The binder covered a largely helical surface of a bacterial tRNA (guanine-N1)-methyltransferase, where a strip of nonpolar side chains was bordered by loops, a short stretch of strand and several charged residues. The starting design was a three-helix minibinder of 65 residues.

Target sequence: MVPAPATAADAAEVMVLQRCCWVAEAITNQTTDIPPLHESLEVVRSWMPHAWVLRDQGRLIGAVRGFVDGDTWQIGRLMVAPDRQGEGLGGLLLRHIEAQAPADVAWLVLFTGASSERNLGHYRRAGYVDFDAAPGLVFLRKPR

Starting binder sequence: MTLLELMRDAMREMVDNGVSEEEARRIIRRYLERYEEAAEGNPDDPVYQRLREFVEETSDLLEDL

A model of the two together, with the target as the first chain:
Amino acid sequence: MVPAPATAADAAEVMVLQRCCWVAEAITNQTTDIPPLHESLEVVRSWMPHAWVLRDQGRLIGAVRGFVDGDTWQIGRLMVAPDRQGEGLGGLLLRHIEAQAPADVAWLVLFTGASSERNLGHYRRAGYVDFDAAPGLVFLRKPR
Amino acid sequence: MTLLELMRDAMREMVDNGVSEEEARRIIRRYLERYEEAAEGNPDDPVYQRLREFVEETSDLLEDL
């Protein structure tokens, strides 16, 4: 399976995947104040040009996006369908979006919930190191 | 907004953008099966009790389609 560039036609399915994937995070952190849960279809469609999707027999099973901000490649919305988690697809998507980083960025950057121990472990094993924090969030980076 | 309200909104937006109600229901039900398994494996954990409530409420929503 190889991720493909997203198109506007993917946006509705990506929105639903996004809302379903952050349910566990919302429960764990006892809040629905999590941007992926609230993004409208219009907003999701607007960032499809920066995204890649993973499909299995036509069904959307994962997505990730990246965009340039200064000298950083900002990785976000890394998600795998709940029924397909535990198969290494998150790592596949992460490696894919890292490979899409432009040659002239210095850093790959992402963030996750401070209580999301599985995500933190995954990113740290992938070579990311903590470099900043905000209430409830840990920011991590890796040299390009 | 509650998680149920967010799911109801997502169903509406999918249908408004041409996804059949049947297909939207099928996709979400697959996700719910995974969450149901997780909750059944952890019946006394308050986090998983809330996840079970989410599964039940969302399943009721899907039956209205």
């Amino acid at each position: 399976m190889v991720p493909a560039p997203a198109t506007a036609a993917d946006a509705a399915e990506v929105m639903v995947l996004q809302r379903c994937c952050w349910v566990a995070e919302a429960i764990t952190n006892q809040t629905t104040d999590i941007p992926p849960l609230h993004e409208s279809l219009e907003v999701v469609r607007s960032w499809m040009p920066h995204a890649w999707v993973l499909r299995d027999q036509g069904r959307l099973i994962g997505a990730v996006r990246g965009f340039v901000d200064g000298d950083t490649w900002q990785i976000g919305r890394l998600m795998v369908a709940p029924d397909r988690q535990g198969e290494g697809l998150g790592g596949l998507l992460l490696r894919h979006i890292e490979a899409q980083a432009p040659a002239d960025v210095a850093w790959l950057v992402l963030f996750t919930g401070a209580s999301s121990e599985r995500n933190l472990g995954h990113y740290r094993r992938a070579g990311y190191v903590d470099f900043d924090a905000a209430p409830g969030l840990v920011f991590l980076r890796k040299p390009r | 907004m509650t998680l149920l309200e967010l799911m109801r909104d997502a169903m509406r937006e999918m249908v408004d953008n041409g996804v059949s109600e049947e297909e939207a229901r099928r996709i979400i039900r697959r996700y719910l099966e995974r969450y149901e398994e997780a909750a059944e494996g952890n019946p006394d954990d308050p986090v998983y009790q809330r996840l079970r409530e989410f599964v039940e409420e969302t399943s009721d929503l899907l039956e209205d389609l």

All structures and binding changes described here were computed, not measured. Each variant introduced one swap into the best design so far and was compared with it.

## Variant 1: position 13

The first swap was E to R at position 13, in the binder's first helix, where the glutamate lay against target M15 and hydrogen-bonded to the backbone of target L41. Computed binding was essentially unchanged, and the swap was not kept. The arginine reached target E13 and the backbone of target A9 instead, and the binder shifted, loosening its N-terminal hold on target I27 and T32. Gains and losses may have cancelled.

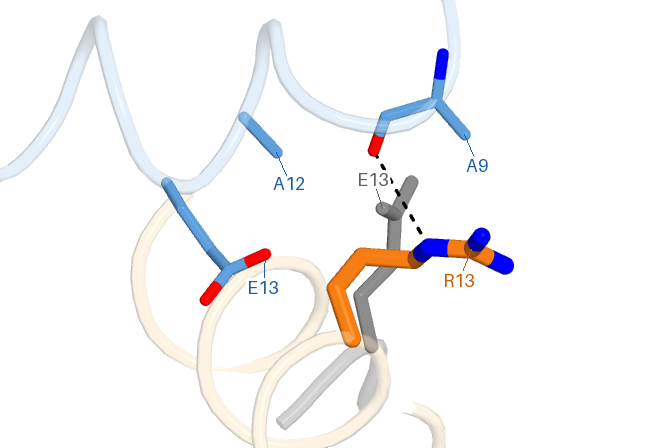
E to R at position 13, with the old binder laid onto the new pose, the old side chain gray, the new one orange, and target A9, A12 and E13 blue. Dashes in these pictures mark polar contacts in a single prediction; the description keeps to bonds found in a majority of the models.

## Variant 2: position 13

The same glutamate, beside target M15 and L41, was next changed from E to W. Computed binding fell sharply, and the binder could no longer be placed reliably. A large, rigid indole may be harder to accommodate here than a flexible, charged side chain.

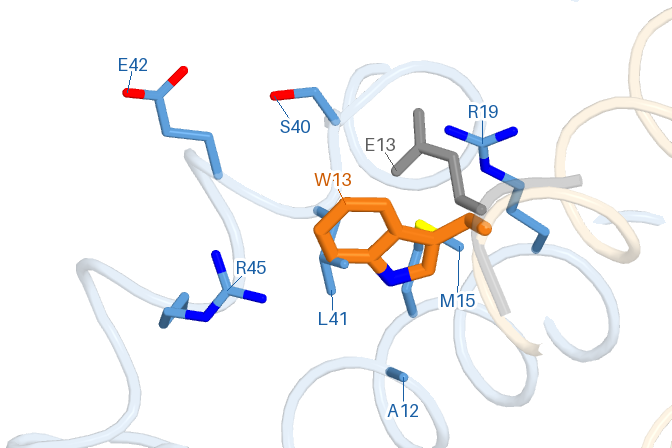
E to W at position 13, overlaid on the earlier pose near target M15, R19, L41 and R45.

## Variant 3: position 10

A to K at position 10 replaced a first-helix methyl group that rested on target R19. The swap was predicted to be strongly deleterious. No dependable complex emerged, plausibly because lysine brought both bulk and positive charge up against the arginine.

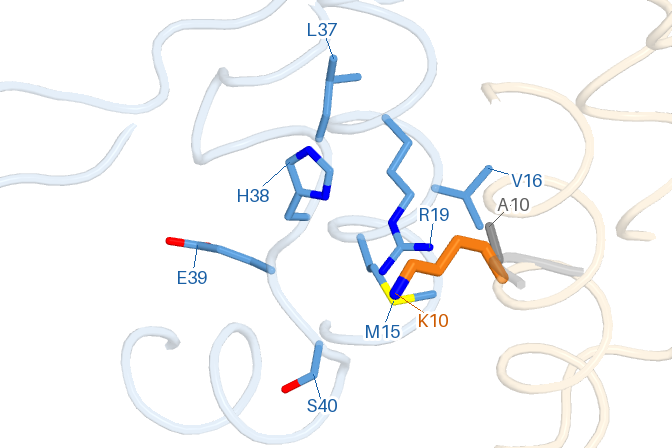
A to K at position 10, overlaid on the earlier pose near target M15, V16, R19 and H38.

## Variant 4: position 23

E to Y at position 23 altered a second-helix residue that had no consistent contact with the target. Computed binding went up substantially, and this became the best design so far. The tyrosine lay against target E13 and hydrogen-bonded to it. Binder M14 also reached target E13, binder L3 met target L37, and binder I27 replaced binder R30 against target R59. Exchanging a negative charge for a neutral hydrogen-bond donor probably suited this acidic spot.

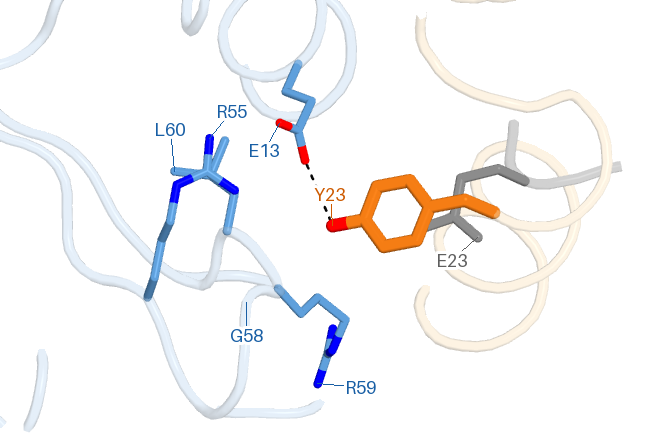
E to Y at position 23, with target E13, R55, G58, R59 and L60.

## Variant 5: position 54

With binder Y23 carried forward, F to M at position 54 replaced a third-helix ring that sat against target V23. Computed binding went down. Methionine still touched that valine, while binder L6 lost contact with target T32. A flexible chain may cover this nonpolar patch less well than a broad ring.

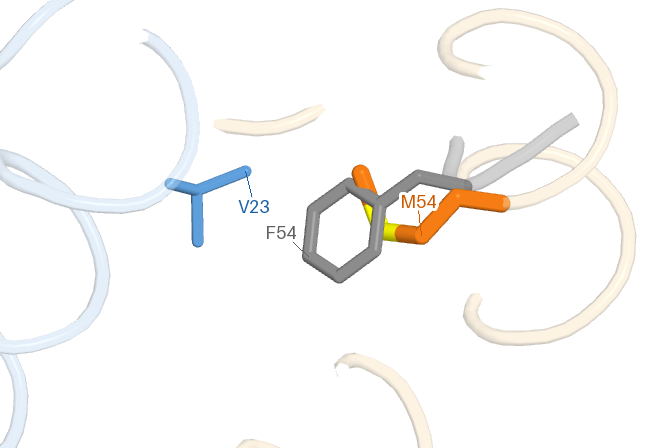
F to M at position 54, with target V23.

## Variant 6: position 54

F to L at position 54 exchanged the same ring on target V23 for a branched side chain. The prediction was deleterious. Leucine kept the valine contact, and binder V47 gained one with target T28. The contacts alone did not explain the decline, but the methionine and leucine results together suggested that the ring's size or shape mattered.

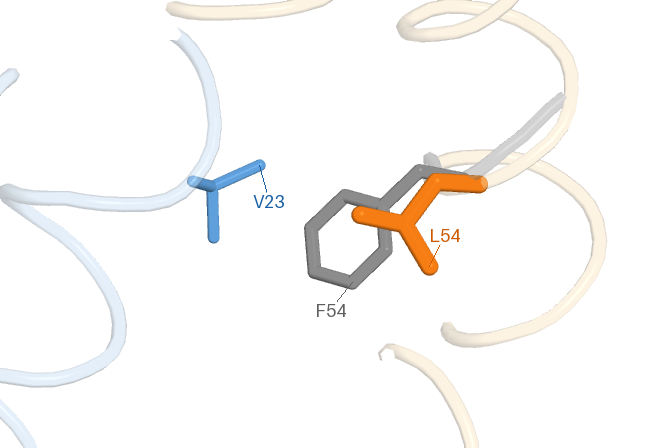
F to L at position 54, with target V23.

## Variant 7: position 7

In the first helix, M to F at position 7 changed a side chain that leaned on target C20. Computed binding dropped, although the ring touched target R19 and V23 as well as C20. Binder Y35 gained target V23, but binder Y31 lost target L17, so the extra bulk may have disturbed neighboring packing.

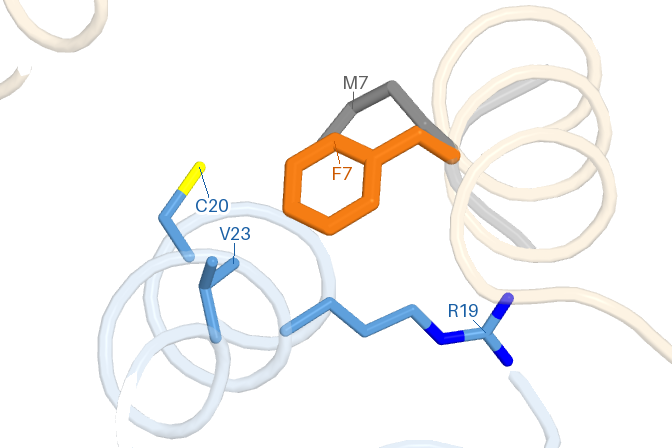
M to F at position 7, with target R19, C20 and V23.

## Variant 8: position 13

E to Y at position 13 replaced the glutamate, which by then rested on target M15 and L41. A large fall in computed binding followed. Of those two partners, tyrosine retained only M15, while binder L3 parted from target L37 and binder A10 from target R19. As with tryptophan, an aromatic ring here seemed to interfere with the seating of the first helix.

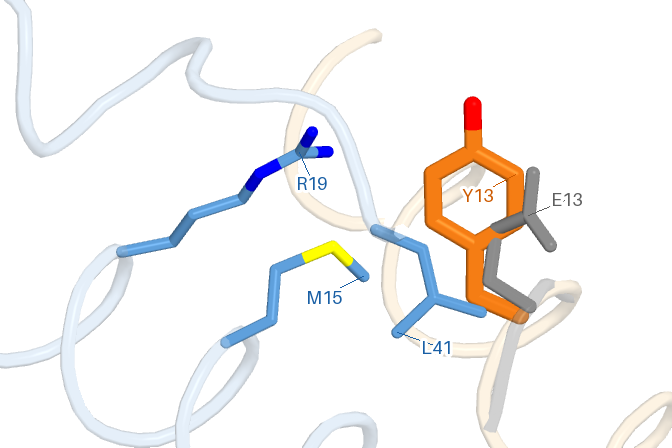
E to Y at position 13, with target M15, R19 and L41.

## Variant 9: position 35

Y to R at position 35 replaced a second-helix tyrosine that hydrogen-bonded to the backbone of target C20 and lay against target P82. This was predicted to be deleterious. Arginine only grazed both partners, and despite some new contacts elsewhere, binder Y23 lost its hold on target E13. The tyrosine probably suited the site by offering a flat face to the proline and a hydrogen bond to the backbone at once.

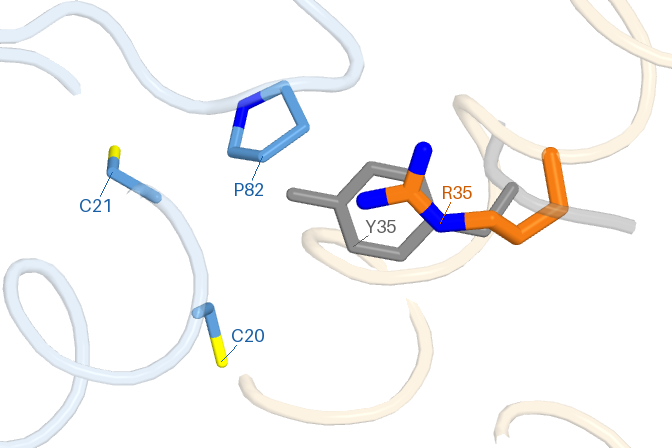
Y to R at position 35, with target C20, C21 and P82.

## Variant 10: position 6

L to I at position 6 concerned a first-helix leucine nestled against target T32, L37 and H38, with its backbone hydrogen-bonded to target R19. The swap was predicted to be neutral, and leucine stayed. Isoleucine preserved the hydrogen bond and traded packing against target L37 for R19, suggesting some tolerance of shape among nonpolar residues of this size.

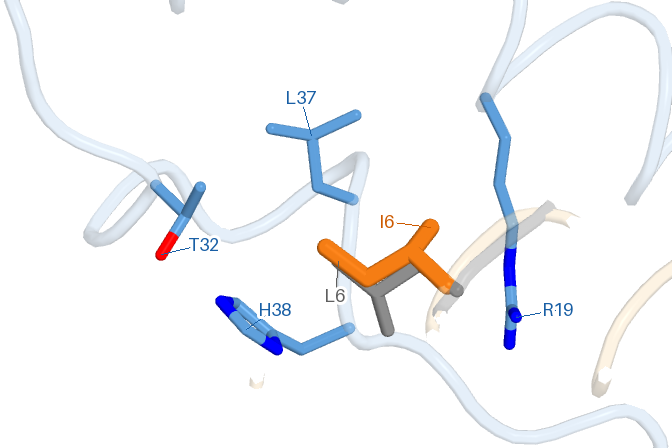
L to I at position 6, with target R19, T32, L37 and H38.

## Variant 11: position 35

Y to L at position 35 put an aliphatic residue in place of the tyrosine that bridged target C20 and P82. Computed binding declined. Leucine made no hydrogen bond and only brushed the proline, so hydrophobicity alone apparently could not replace the tyrosine's reach and polar tip.

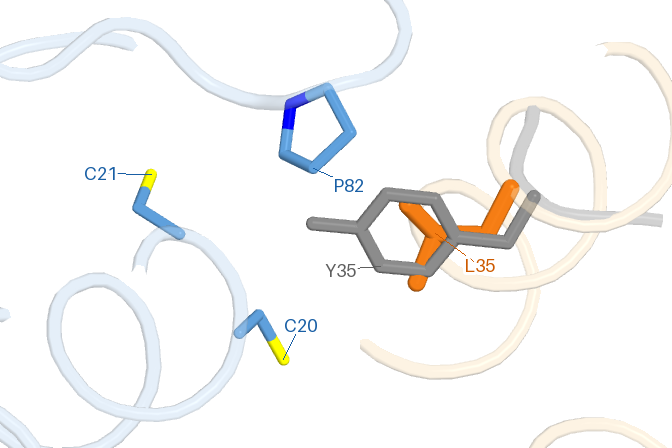
Y to L at position 35, with target C20, C21 and P82.

## Variant 12: position 10

A to V at position 10 enlarged the alanine lying against target R19. Computed binding went down steeply. Valine touched both target V16 and R19, but binder N17 lost its hydrogen bond to target R45, and binder L3 and M14 lost contacts too. Since the uncharged valine fared badly as lysine had, size was the likely shared problem: alanine may let the helix lie close to the target.

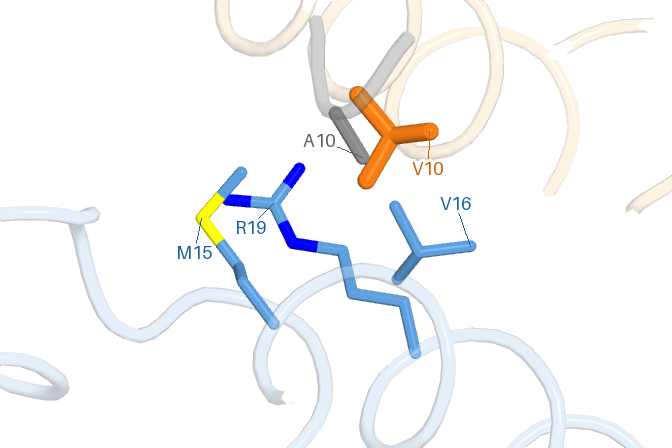
A to V at position 10, with target M15, V16 and R19.

## Variant 13: position 47

V to I at position 47 lengthened a third-helix residue in contact with target I27. Computed binding held steady, and the swap was set aside. Isoleucine only skimmed target I27 and T28, consistent with a peripheral position that contributed little.

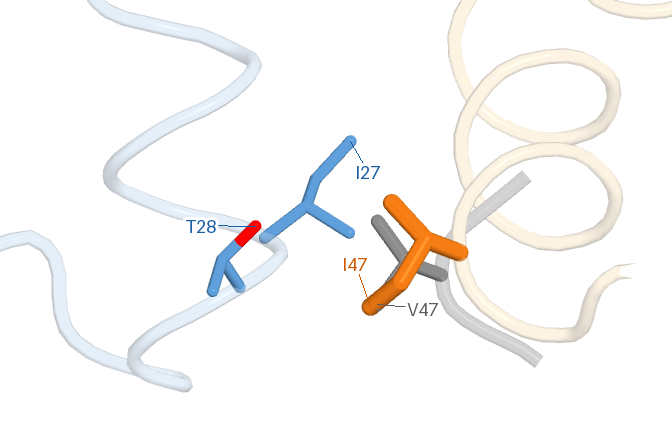
V to I at position 47, with target I27 and T28.

## Variant 14: position 31

Y to A at position 31 shortened a second-helix side chain that sat among target L17, C20, A81 and P82. The prediction was strongly deleterious, and no reliable binding arrangement was found. The ring probably served as an anchor between the target's helix and loop, filling a space that a methyl group could not.

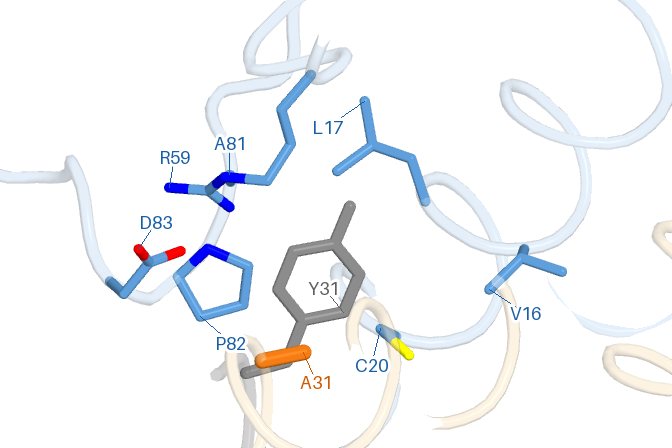
Y to A at position 31, overlaid on the earlier pose near target L17, C20, A81 and P82.

## Variant 15: position 55

V to L at position 55 enlarged a third-helix residue with no persistent target contact. The swap was predicted to be beneficial and joined binder Y23 in the best design so far. Leucine did not engage the target either, but binder Y31 gained contact with target V16 and a hydrogen bond to the backbone of target L60, and binder R30 returned to target R59. Meanwhile, binder Y23 lost target E13, and binder R34 lost target D83.

The effect was presumably indirect, perhaps through repacking of the binder's helices. The L60 bond was unlikely to be the whole explanation, having also appeared in variants that brought no gain.

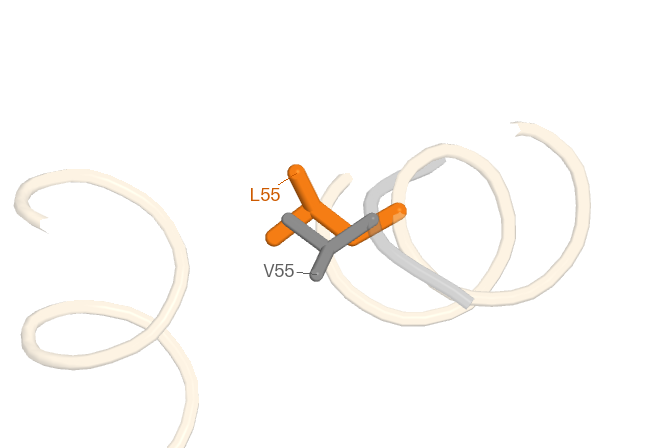
V to L at position 55, with no target residue near enough to be drawn.

## Variant 16: position 31

Y to R at position 31 replaced the tyrosine, which now touched target V16, L17, C20, A81 and P82 and bonded to the backbone of target L60. Computed binding fell by a wide margin, and the binder's placement became uncertain. Taken with the alanine result, this suggested that the mostly nonpolar pocket needed a large, uncharged occupant.

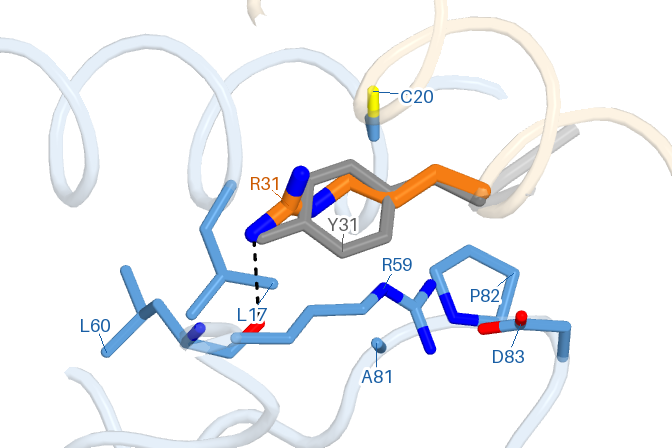
Y to R at position 31, with target L17, C20, R59, L60, A81 and P82.

## Variant 17: position 47

V to E at position 47 introduced a charge where valine lightly touched target I27 and T28. There was no appreciable change in computed binding, so valine remained. Glutamate lay against target T28 and hydrogen-bonded to it, while binder R50 lost its bond to the backbone of target I27, possibly an even trade.

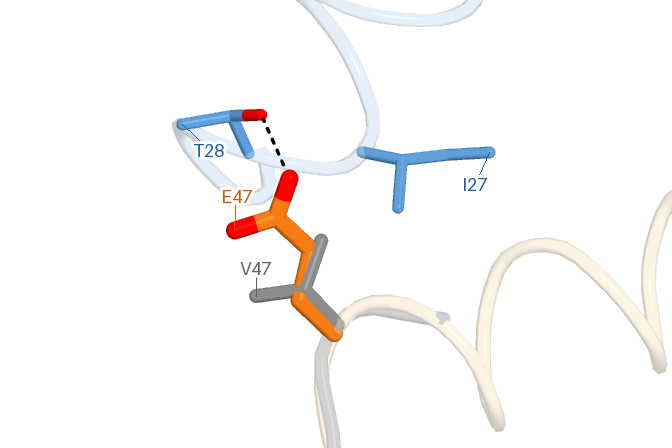
V to E at position 47, with target I27 and T28.

## Variant 18: position 7

M to Q at position 7 replaced the methionine on target C20 with a polar residue of similar length. The swap was predicted to be highly deleterious. Glutamine made only glancing contact with target R19 and C20, binder M14 lost target E13, and binder R50 lost its bond to target I27. Alongside the phenylalanine result, this pointed to a need for both nonpolar character and a slim, adaptable shape.

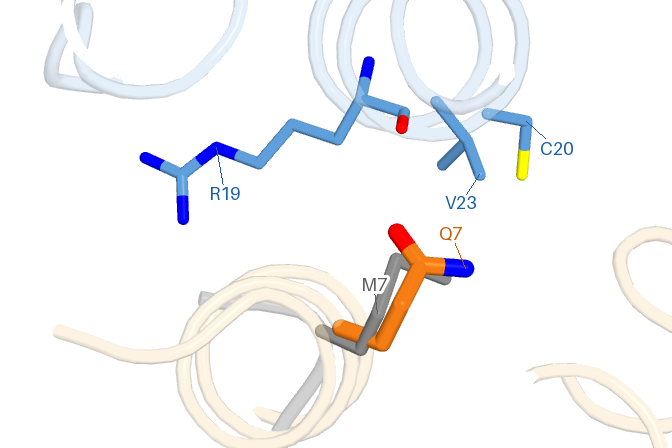
M to Q at position 7, with target R19, C20 and V23.

## Final design and target preferences

The best design overall combined E to Y at position 23 with V to L at position 55. Its computed binding was far above that of the starting design, and its interface was predicted with confidence.

Final binder sequence: MTLLELMRDAMREMVDNGVSEEYARRIIRRYLERYEEAAEGNPDDPVYQRLREFLEETSDLLEDL

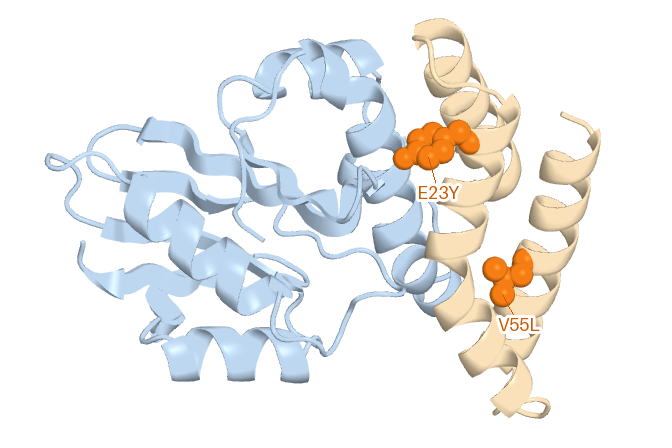
The final complex, with the target pale blue, the binder pale orange, and the swapped side chains at positions 23 and 55 as orange spheres.

The predictions favored a binder that fitted closely over the target's nonpolar strip of V16, C20, V23 and I27. On the binder's second helix, they favored tyrosine at positions 31 and 35, each lying against target P82 and hydrogen-bonding to the target backbone. Tyrosine was also preferred to glutamate at position 23, although its contact with target E13 did not persist. The first helix did best with a small alanine at position 10, a flexible, nonpolar methionine at 7, and leucine or isoleucine at 6. The third did best with an aromatic ring at 54 and leucine at 55, while position 47 accepted either nonpolar or acidic residues.

The predictions disfavored added bulk at position 10, aromatic rings at 7 or 13, a polar amide at 7, and removal of the rings at 31, 35 or 54. A larger side chain that touched more of the target could still lower computed binding, apparently by disturbing the fit of its neighbors.